# Editing a helical minibinder against an NlpC/P60 family protein

The binder covers a surface of an NlpC/P60 family protein from Nocardiopsaceae that is rich in tyrosine, histidine and serine. Much of this surface is loop, with a strand and a short helical stretch completing it. The binder has 69 residues, and its first helix makes most of the starting contacts.

Target sequence: MCAALSVAGLGGAAPAAAAQAKATKAVDFAKAQLGKPYRYGGNGPSSYDCSGLVKRSYRSAGVSLSRTTQAQYRQGRSVARSHLRPGDLVFFYRGPSHVGMYVGGGKMVHAPSSGKRIKVERMAGHYNGSMVGARRVA

Starting design: QSLEERLEGKKRELNIMTDMLFAVIRDPELSPRQKRRLVRRLIREIRRLIREIRRLRILIIRERRRNNQ

A model of the two together, with the target as the first chain:
Amino acid sequence: MCAALSVAGLGGAAPAAAAQAKATKAVDFAKAQLGKPYRYGGNGPSSYDCSGLVKRSYRSAGVSLSRTTQAQYRQGRSVARSHLRPGDLVFFYRGPSHVGMYVGGGKMVHAPSSGKRIKVERMAGHYNGSMVGARRVA
Amino acid sequence: QSLEERLEGKKRELNIMTDMLFAVIRDPELSPRQKRRLVRRLIREIRRLIREIRRLRILIIRERRRNNQ
Repeated sequence: MCAALSVAGLGGAAPAAAAQAKATKAVDFAKAQLGKPYRYGGNGPSSYDCSGLVKRSYRSAGVSLSRTTQAQYRQGRSVARSHLRPGDLVFFYRGPSHVGMYVGGGKMVHAPSSGKRIKVERMAGHYNGSMVGARRVA
Repeated sequence: QSLEERLEGKKRELNIMTDMLFAVIRDPELSPRQKRRLVRRLIREIRRLIREIRRLRILIIRERRRNNQ
């Protein structure tokens, strides 16, 4: 945290750098979970559901998120798809009922569904028509 | 978005709703009233998705027949 660098009341560079560091830490945590199984209600460390992975990842960065996908969709600031940055949350389907974490390059890390493992996927194909929004929480 | 991409998206959404239905049924922290409400809502969504999947499969068959003429 660069509290001393935010001196002069300028909320720009120092808070933005701290926010980016938190997003980076969350992405790193989520990537460290690759290959772990999906489990409904999973909060880690051995298994996760989609919103549990996101919540636990941001907890490692000191950011508190709600447990459910729907509540996470109401946190932070809305982000247009063309302005996604690593760490942004991306939401899919009616409800929304699924969430992932953007990692750059058109890709997300997520816990997909029962019988699958945490993975990085391109947000292409069927995801293009299913995405309902994105949130920046850091 | 192709019909095949739309179908894949609906199938993934159905898997998610099915996971949620099983989880609600087995959740010991939910009251019977809460379970009934959630199960009813999830069944409605699952039925909608099944109908959409069936429709998309028909449309894909029709599209392939036109493309093969």

All structures and outcomes here are computed, not measured.

At the start, binder Q1, E5 and E8 lie along target G125 and H126. Binder R12, E13 and I16 occupy the middle of the site, around target Y93, H98 and Y127. Farther along, binder D19 meets target S114 and binder A23 meets target Y40, while R48 on the second helix reaches target R94. Edits always refer to the binder, and each trial builds on and is compared with the best design so far.

## Trial 1: R12W/I16M/D19N

For R12W/I16M/D19N, the predicted binding verdict is unfavorable. In the starting design, R12 forms a salt bridge with target E121 and hydrogen bonds to H126 and Y127. I16 rests against target Y93 and H98, and D19 hydrogen bonds to the backbone of target S114. The variant has no reliable modelled placement, so its new contacts are unknown. It removes two charges and reshapes a central hydrophobic side chain, and any of these changes could be responsible.

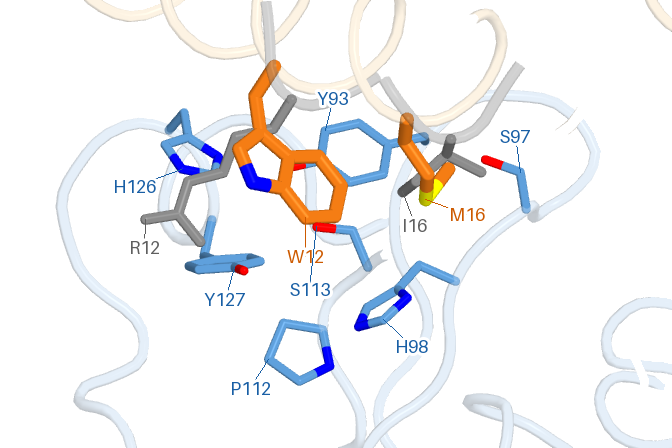
R12W and I16M near target Y93, H98, H126 and Y127, with old side chains in gray, new ones in orange and target residues in blue. Here and below, any dashes link polar atoms that lie close in one sampled model; the discussion ignores those that don't recur across predictions.

## Trial 2: E5I/E45N

The takeaway for E5I/E45N is that predicted binding holds about steady. Isoleucine keeps the contact of E5 with target G125 and also reaches H126. On the second helix, E45 only grazes target R94, and asparagine makes no lasting contact. The added hydrophobic contact brings no net gain, and the edits are not kept.

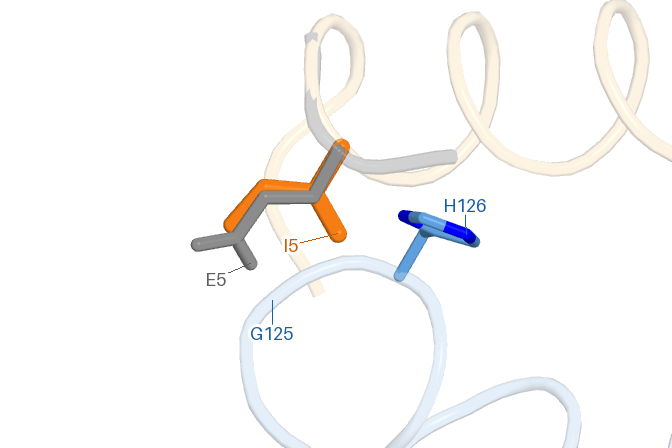
E5I beside target G125 and H126.

## Trial 3: E8F/G9A/I16L

Against the best design so far, the E8F/G9A/I16L variant loses on predicted affinity. Originally E8 leans on target H126, G9 skims Y93, H126 and S130, and I16 sits against Y93 and H98. The variant cannot be placed with confidence. Larger residues at 8 and 9 may crowd the target, or leucine's different branching may fit poorly at 16.

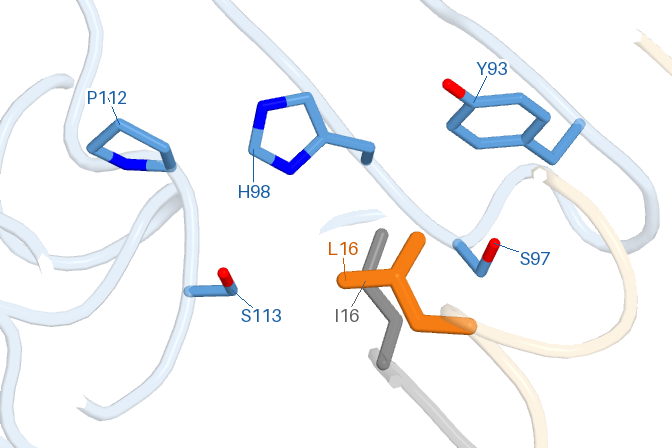
I16L among target Y93, S97 and H98.

## Trial 4: R12H/Q34R

The predicted grip of the R12H/Q34R variant on the target tightens. Position 12 gives up its salt bridge with target E121 and its hydrogen bonds to H126 and Y127, but also escapes the like charge of target K116. Histidine instead hydrogen bonds to target Y93 and the backbone of P112, and nestles among Y93, H98 and Y127. A compact ring with polar nitrogens plausibly suits this aromatic cluster better than a long, charged chain.

Position 34 has no lasting target contact before or after, so H12 is the likelier cause, though it is not tested alone. Both edits are carried forward.

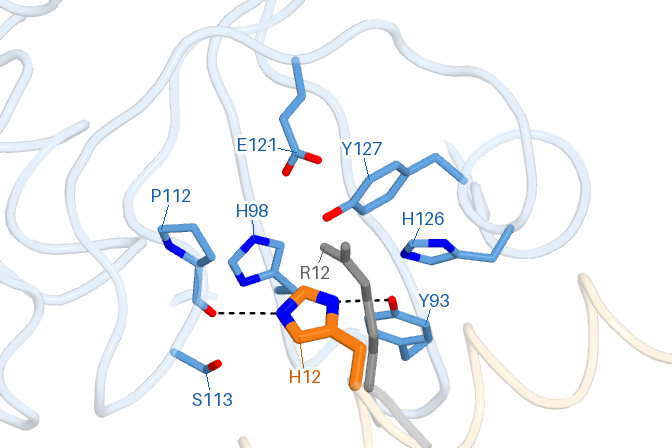
R12H with target Y93, H98, P112, E121 and Y127.

## Trial 5: A23G

Looking at A23G, the computed verdict is favorable. Alanine's methyl group lies against target Y40, whereas glycine hardly reaches it. Meanwhile, binder I16 gains a contact with target S97. Glycine usually costs helix stability, but removing the methyl may let this helix settle more closely along the site. The edit is carried forward.

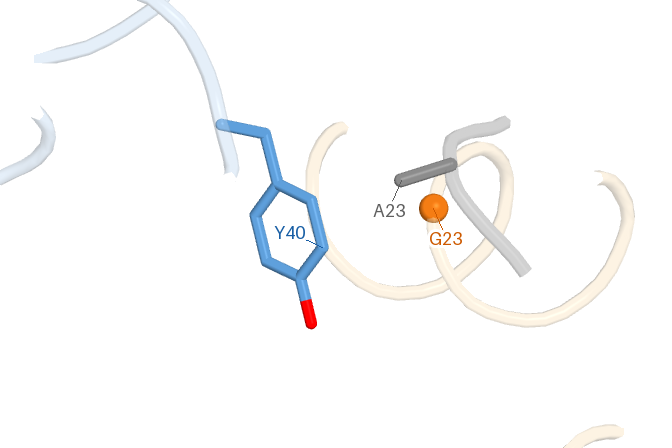
A23G beside target Y40.

## Trial 6: E5F

With E5F, predicted binding stays about level. Phenylalanine touches target G125 just as glutamate does and finds no new partner. As with isoleucine in trial 2, a hydrophobic side chain shows no advantage at this edge of the site, and E5 stays.

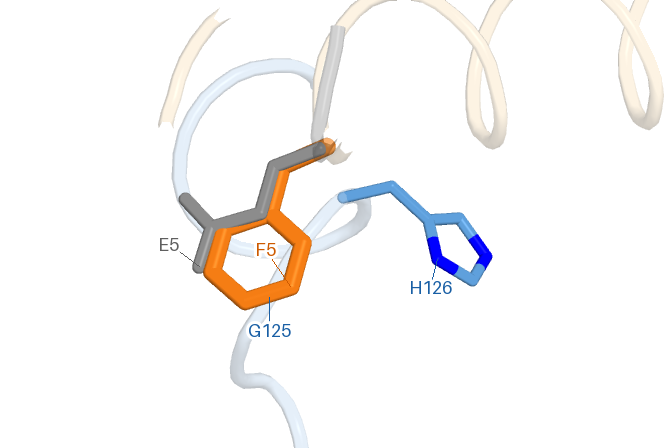
E5F next to target G125 and H126.

## Trial 7: E8K

The E8K variant roughly ties with the best design so far on predicted affinity. Lysine lies against target H126 as glutamate does, and binder E5 gains a hydrogen bond to the H126 backbone. Since reversing the charge matters so little, the contact probably relies on the carbon chain that both residues offer. The edit is not adopted here.

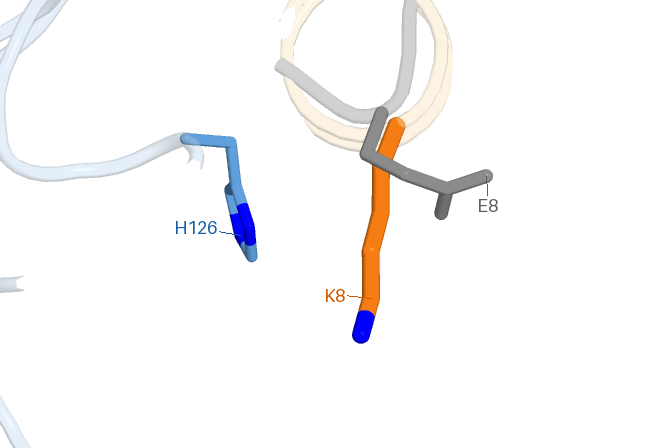
E8K beside target H126.

## Trial 8: E8L/G9L/R48Y

The modelled grip of the E8L/G9L/R48Y variant loosens sharply. Beforehand, E8 contacts target H126, G9 brushes Y93 and H126, and R48 lies against R94. No dependable complex emerges for the variant. As in trial 3, position 8 turns hydrophobic and position 9 gains a side chain. Glycine may be needed where the helix passes close to the target's rings, but neither trial isolates it.

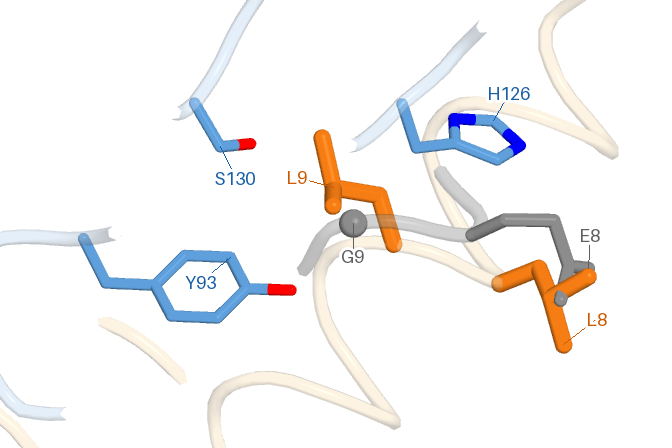
G9L and E8L near target Y93, H126 and S130.

## Trial 9: E13A

For E13A, the predicted verdict is unfavorable. Both glutamate and alanine touch target Y93, so the contact partners alone do not explain the loss. Glutamate may cover the ring more fully, or its negative charge may suit the neighborhood of target R94. This single edit shows that the predictions value E13 beyond its first side-chain carbon.

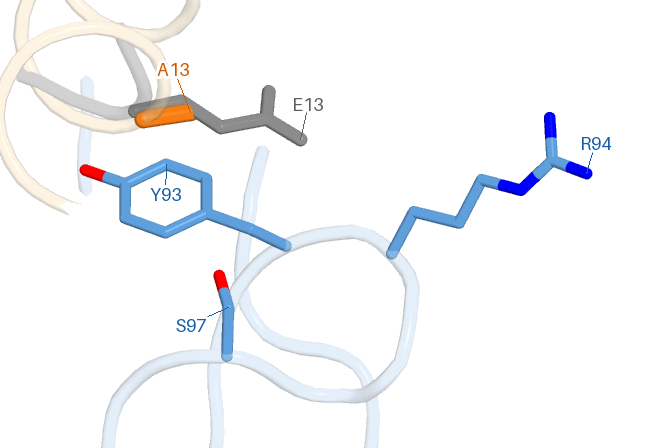
E13A with target Y93, R94 and S97.

## Trial 10: H12V/E13F

The takeaway for H12V/E13F is that predicted binding deteriorates. Valine touches target Y93 and H126, but lacks histidine's hydrogen bonds and its contacts with H98 and Y127. Phenylalanine keeps the Y93 contact and adds R94, while binder K10 now lies near the like charge of target R94. Hydrophobic contact apparently does not make up for the polar groups removed.

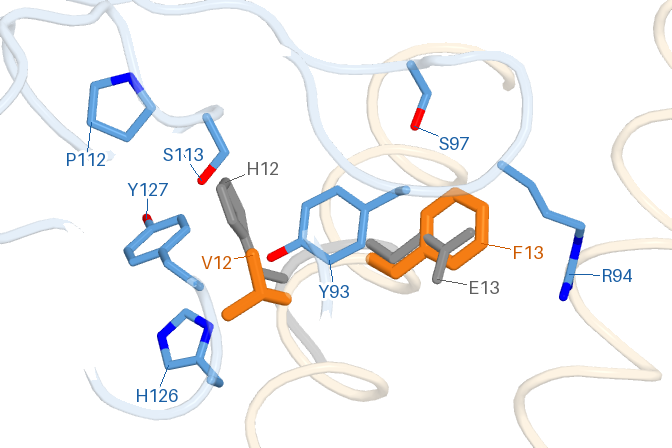
H12V and E13F among target Y93, R94, H126 and Y127.

## Trial 11: H12K/E13K/D19F

Against the best design so far, the H12K/E13K/D19F variant loses heavily on predicted affinity. The edits remove the H12 ring from the aromatic cluster, reverse the charge beside target Y93, and take away the aspartate that hydrogen bonds to both backbone and side chain of target S114. The variant's position on the target is uncertain. Lysines near target R94 could be repelled, and phenylalanine cannot replace aspartate's hydrogen bonds, but these effects cannot be separated.

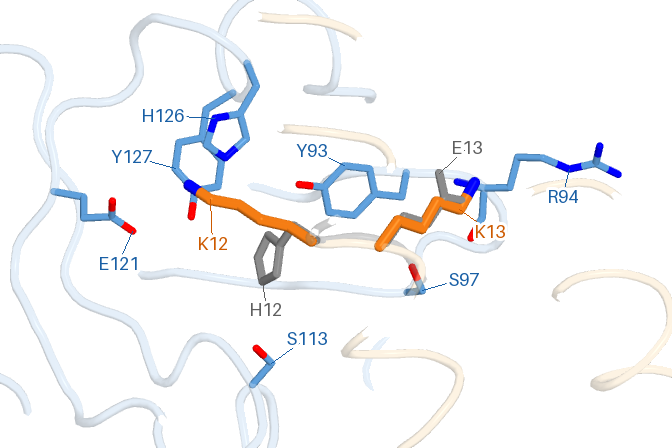
H12K and E13K, laid onto the earlier design's pose, near target Y93, R94, E121 and Y127.

## Trial 12: E13D/M20F

The predicted grip of the E13D/M20F variant weakens greatly. Before the edits, E13 rests on target Y93 and M20 on target Y40. Afterward, no trustworthy arrangement is found. Aspartate keeps the charge but is shorter and less suited to a helix, while phenylalanine is bulkier and stiffer than methionine. Given the gain from trimming nearby position 23, crowding at Y40 is one possible explanation.

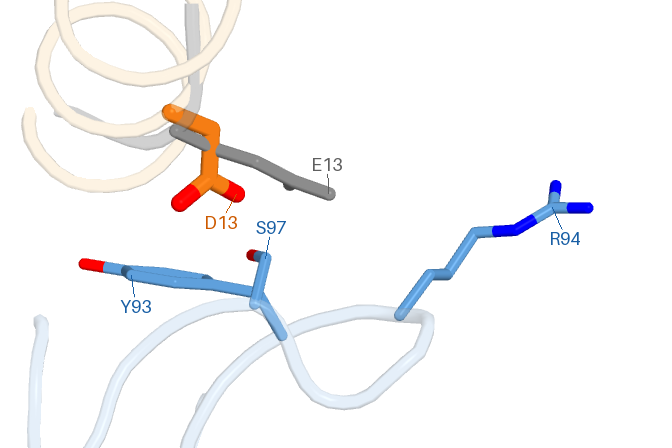
E13D, laid onto the earlier design's pose, near target Y93, R94 and S97.

## Trial 13: H12S/R48D

Looking at H12S/R48D, the computed verdict is strongly unfavorable. Serine still hydrogen bonds to target Y93, but loses the ring's packing and the bond to the P112 backbone. Aspartate at 48 removes a like-charge pairing with target R94, yet makes no lasting contact in its place. The Y93 hydrogen bond alone seems a poor substitute for histidine's fit, although R48D may share the cost.

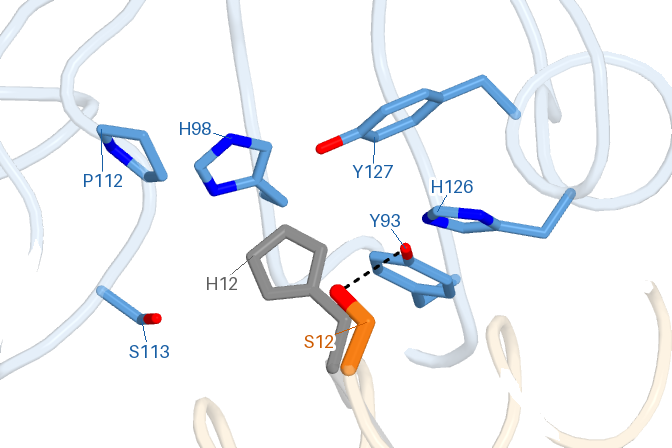
H12S among target Y93, H98, P112 and Y127.

## Trial 14: M17E/R48D

With M17E/R48D, predicted binding declines. M17 only skims target S97, and glutamate has no persistent partner there. D48 again fails to engage target R94. Trials 13 and 14 share R48D, so the larger loss in trial 13 suggests that H12S is more damaging than M17E.

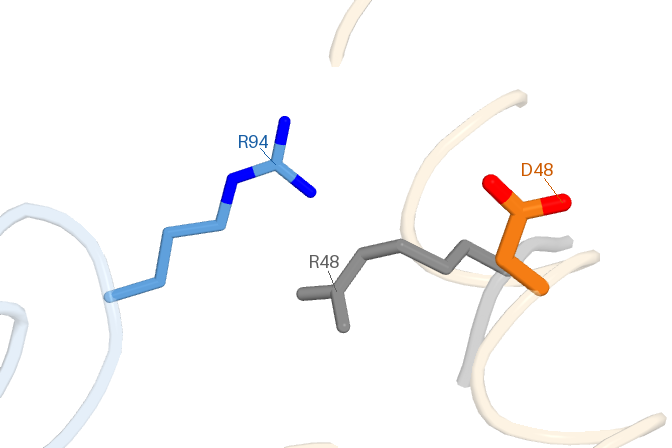
R48D near target R94.

## Trial 15: E5D/E8K/N15T

Against the best design so far, the E5D/E8K/N15T variant wins on predicted affinity. D5 touches target H126 as well as G125, and K8 keeps the contact with H126. Where N15 scarcely reaches target S113, threonine sits against it, perhaps helped by its branched shape. E8K alone is about neutral, which points toward the other edits or the combination. All three are carried forward.

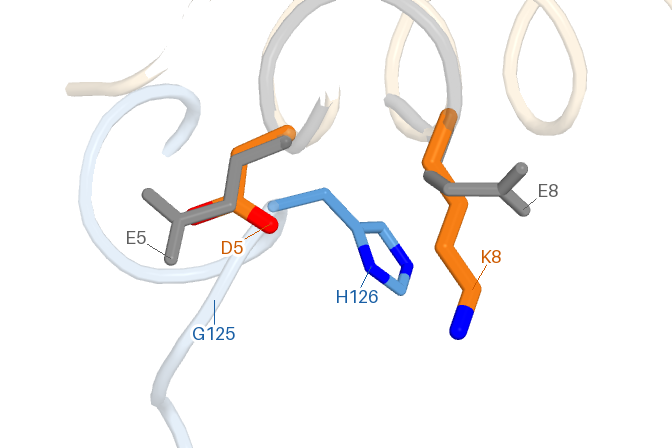
E5D and E8K beside target G125 and H126.

## Trial 16: E13S/R48E

The predicted grip of the E13S/R48E variant loosens. Serine still touches target Y93, though with a much shorter side chain, as alanine does in trial 9. E48 replaces a like-charge pairing with a salt bridge to target R94, but the bridge that binder E45 makes to R94 in the best design so far disappears. The arginine changes partners, which may leave little gain to offset the loss of E13.

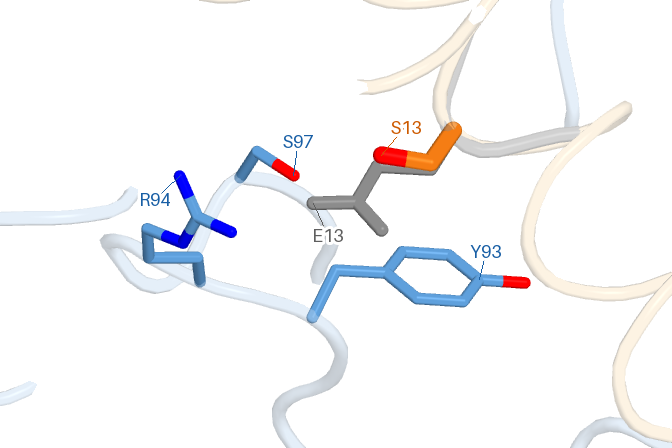
E13S near target Y93, R94 and S97.

## The final design

The best design overall comes from trial 15 and carries E5D/E8K/R12H/N15T/A23G/Q34R. It is predicted to bind far better than the starting design, with a confidently modelled interface.

Final design: QSLEDRLKGKKHELTIMTDMLFGVIRDPELSPRRKRRLVRRLIREIRRLIREIRRLRILIIRERRRNNQ

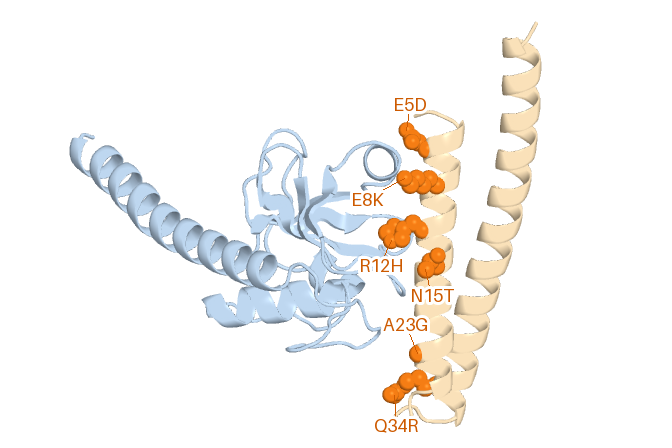
The final complex, with the target in pale blue, the binder in pale orange and side chains that differ from the start as orange spheres.

## What this target wants from a binder

The predictions favor a helix centered on target Y93, H98 and Y127. Histidine at binder position 12 suits this cluster by combining ring packing with hydrogen bonds. Beside it, they favor glutamate at 13 against Y93 and retain isoleucine at 16 against Y93, S97 and H98.

Farther along, the favored arrangement has threonine at 15 on target S113, aspartate at 19 hydrogen bonding to S114, methionine at 20 on Y40, and glycine at 23. Of these, only the glycine is tested alone. At the other end, binder Q1 hydrogen bonds to the backbone of target G125 and H126. Positions 5 and 8 are more tolerant: 5 accepts acidic or hydrophobic residues, and 8 accepts a long side chain of either charge. On the second helix, E45 supplies a salt bridge to target R94.

The predictions argue against shortening E13 or trading H12 for a small, aliphatic or lysine side chain. With less certainty, because the edits come in groups, they also discourage enlarging G9, replacing I16 or D19, adding bulk at 20, and making position 48 acidic simply to complement target R94.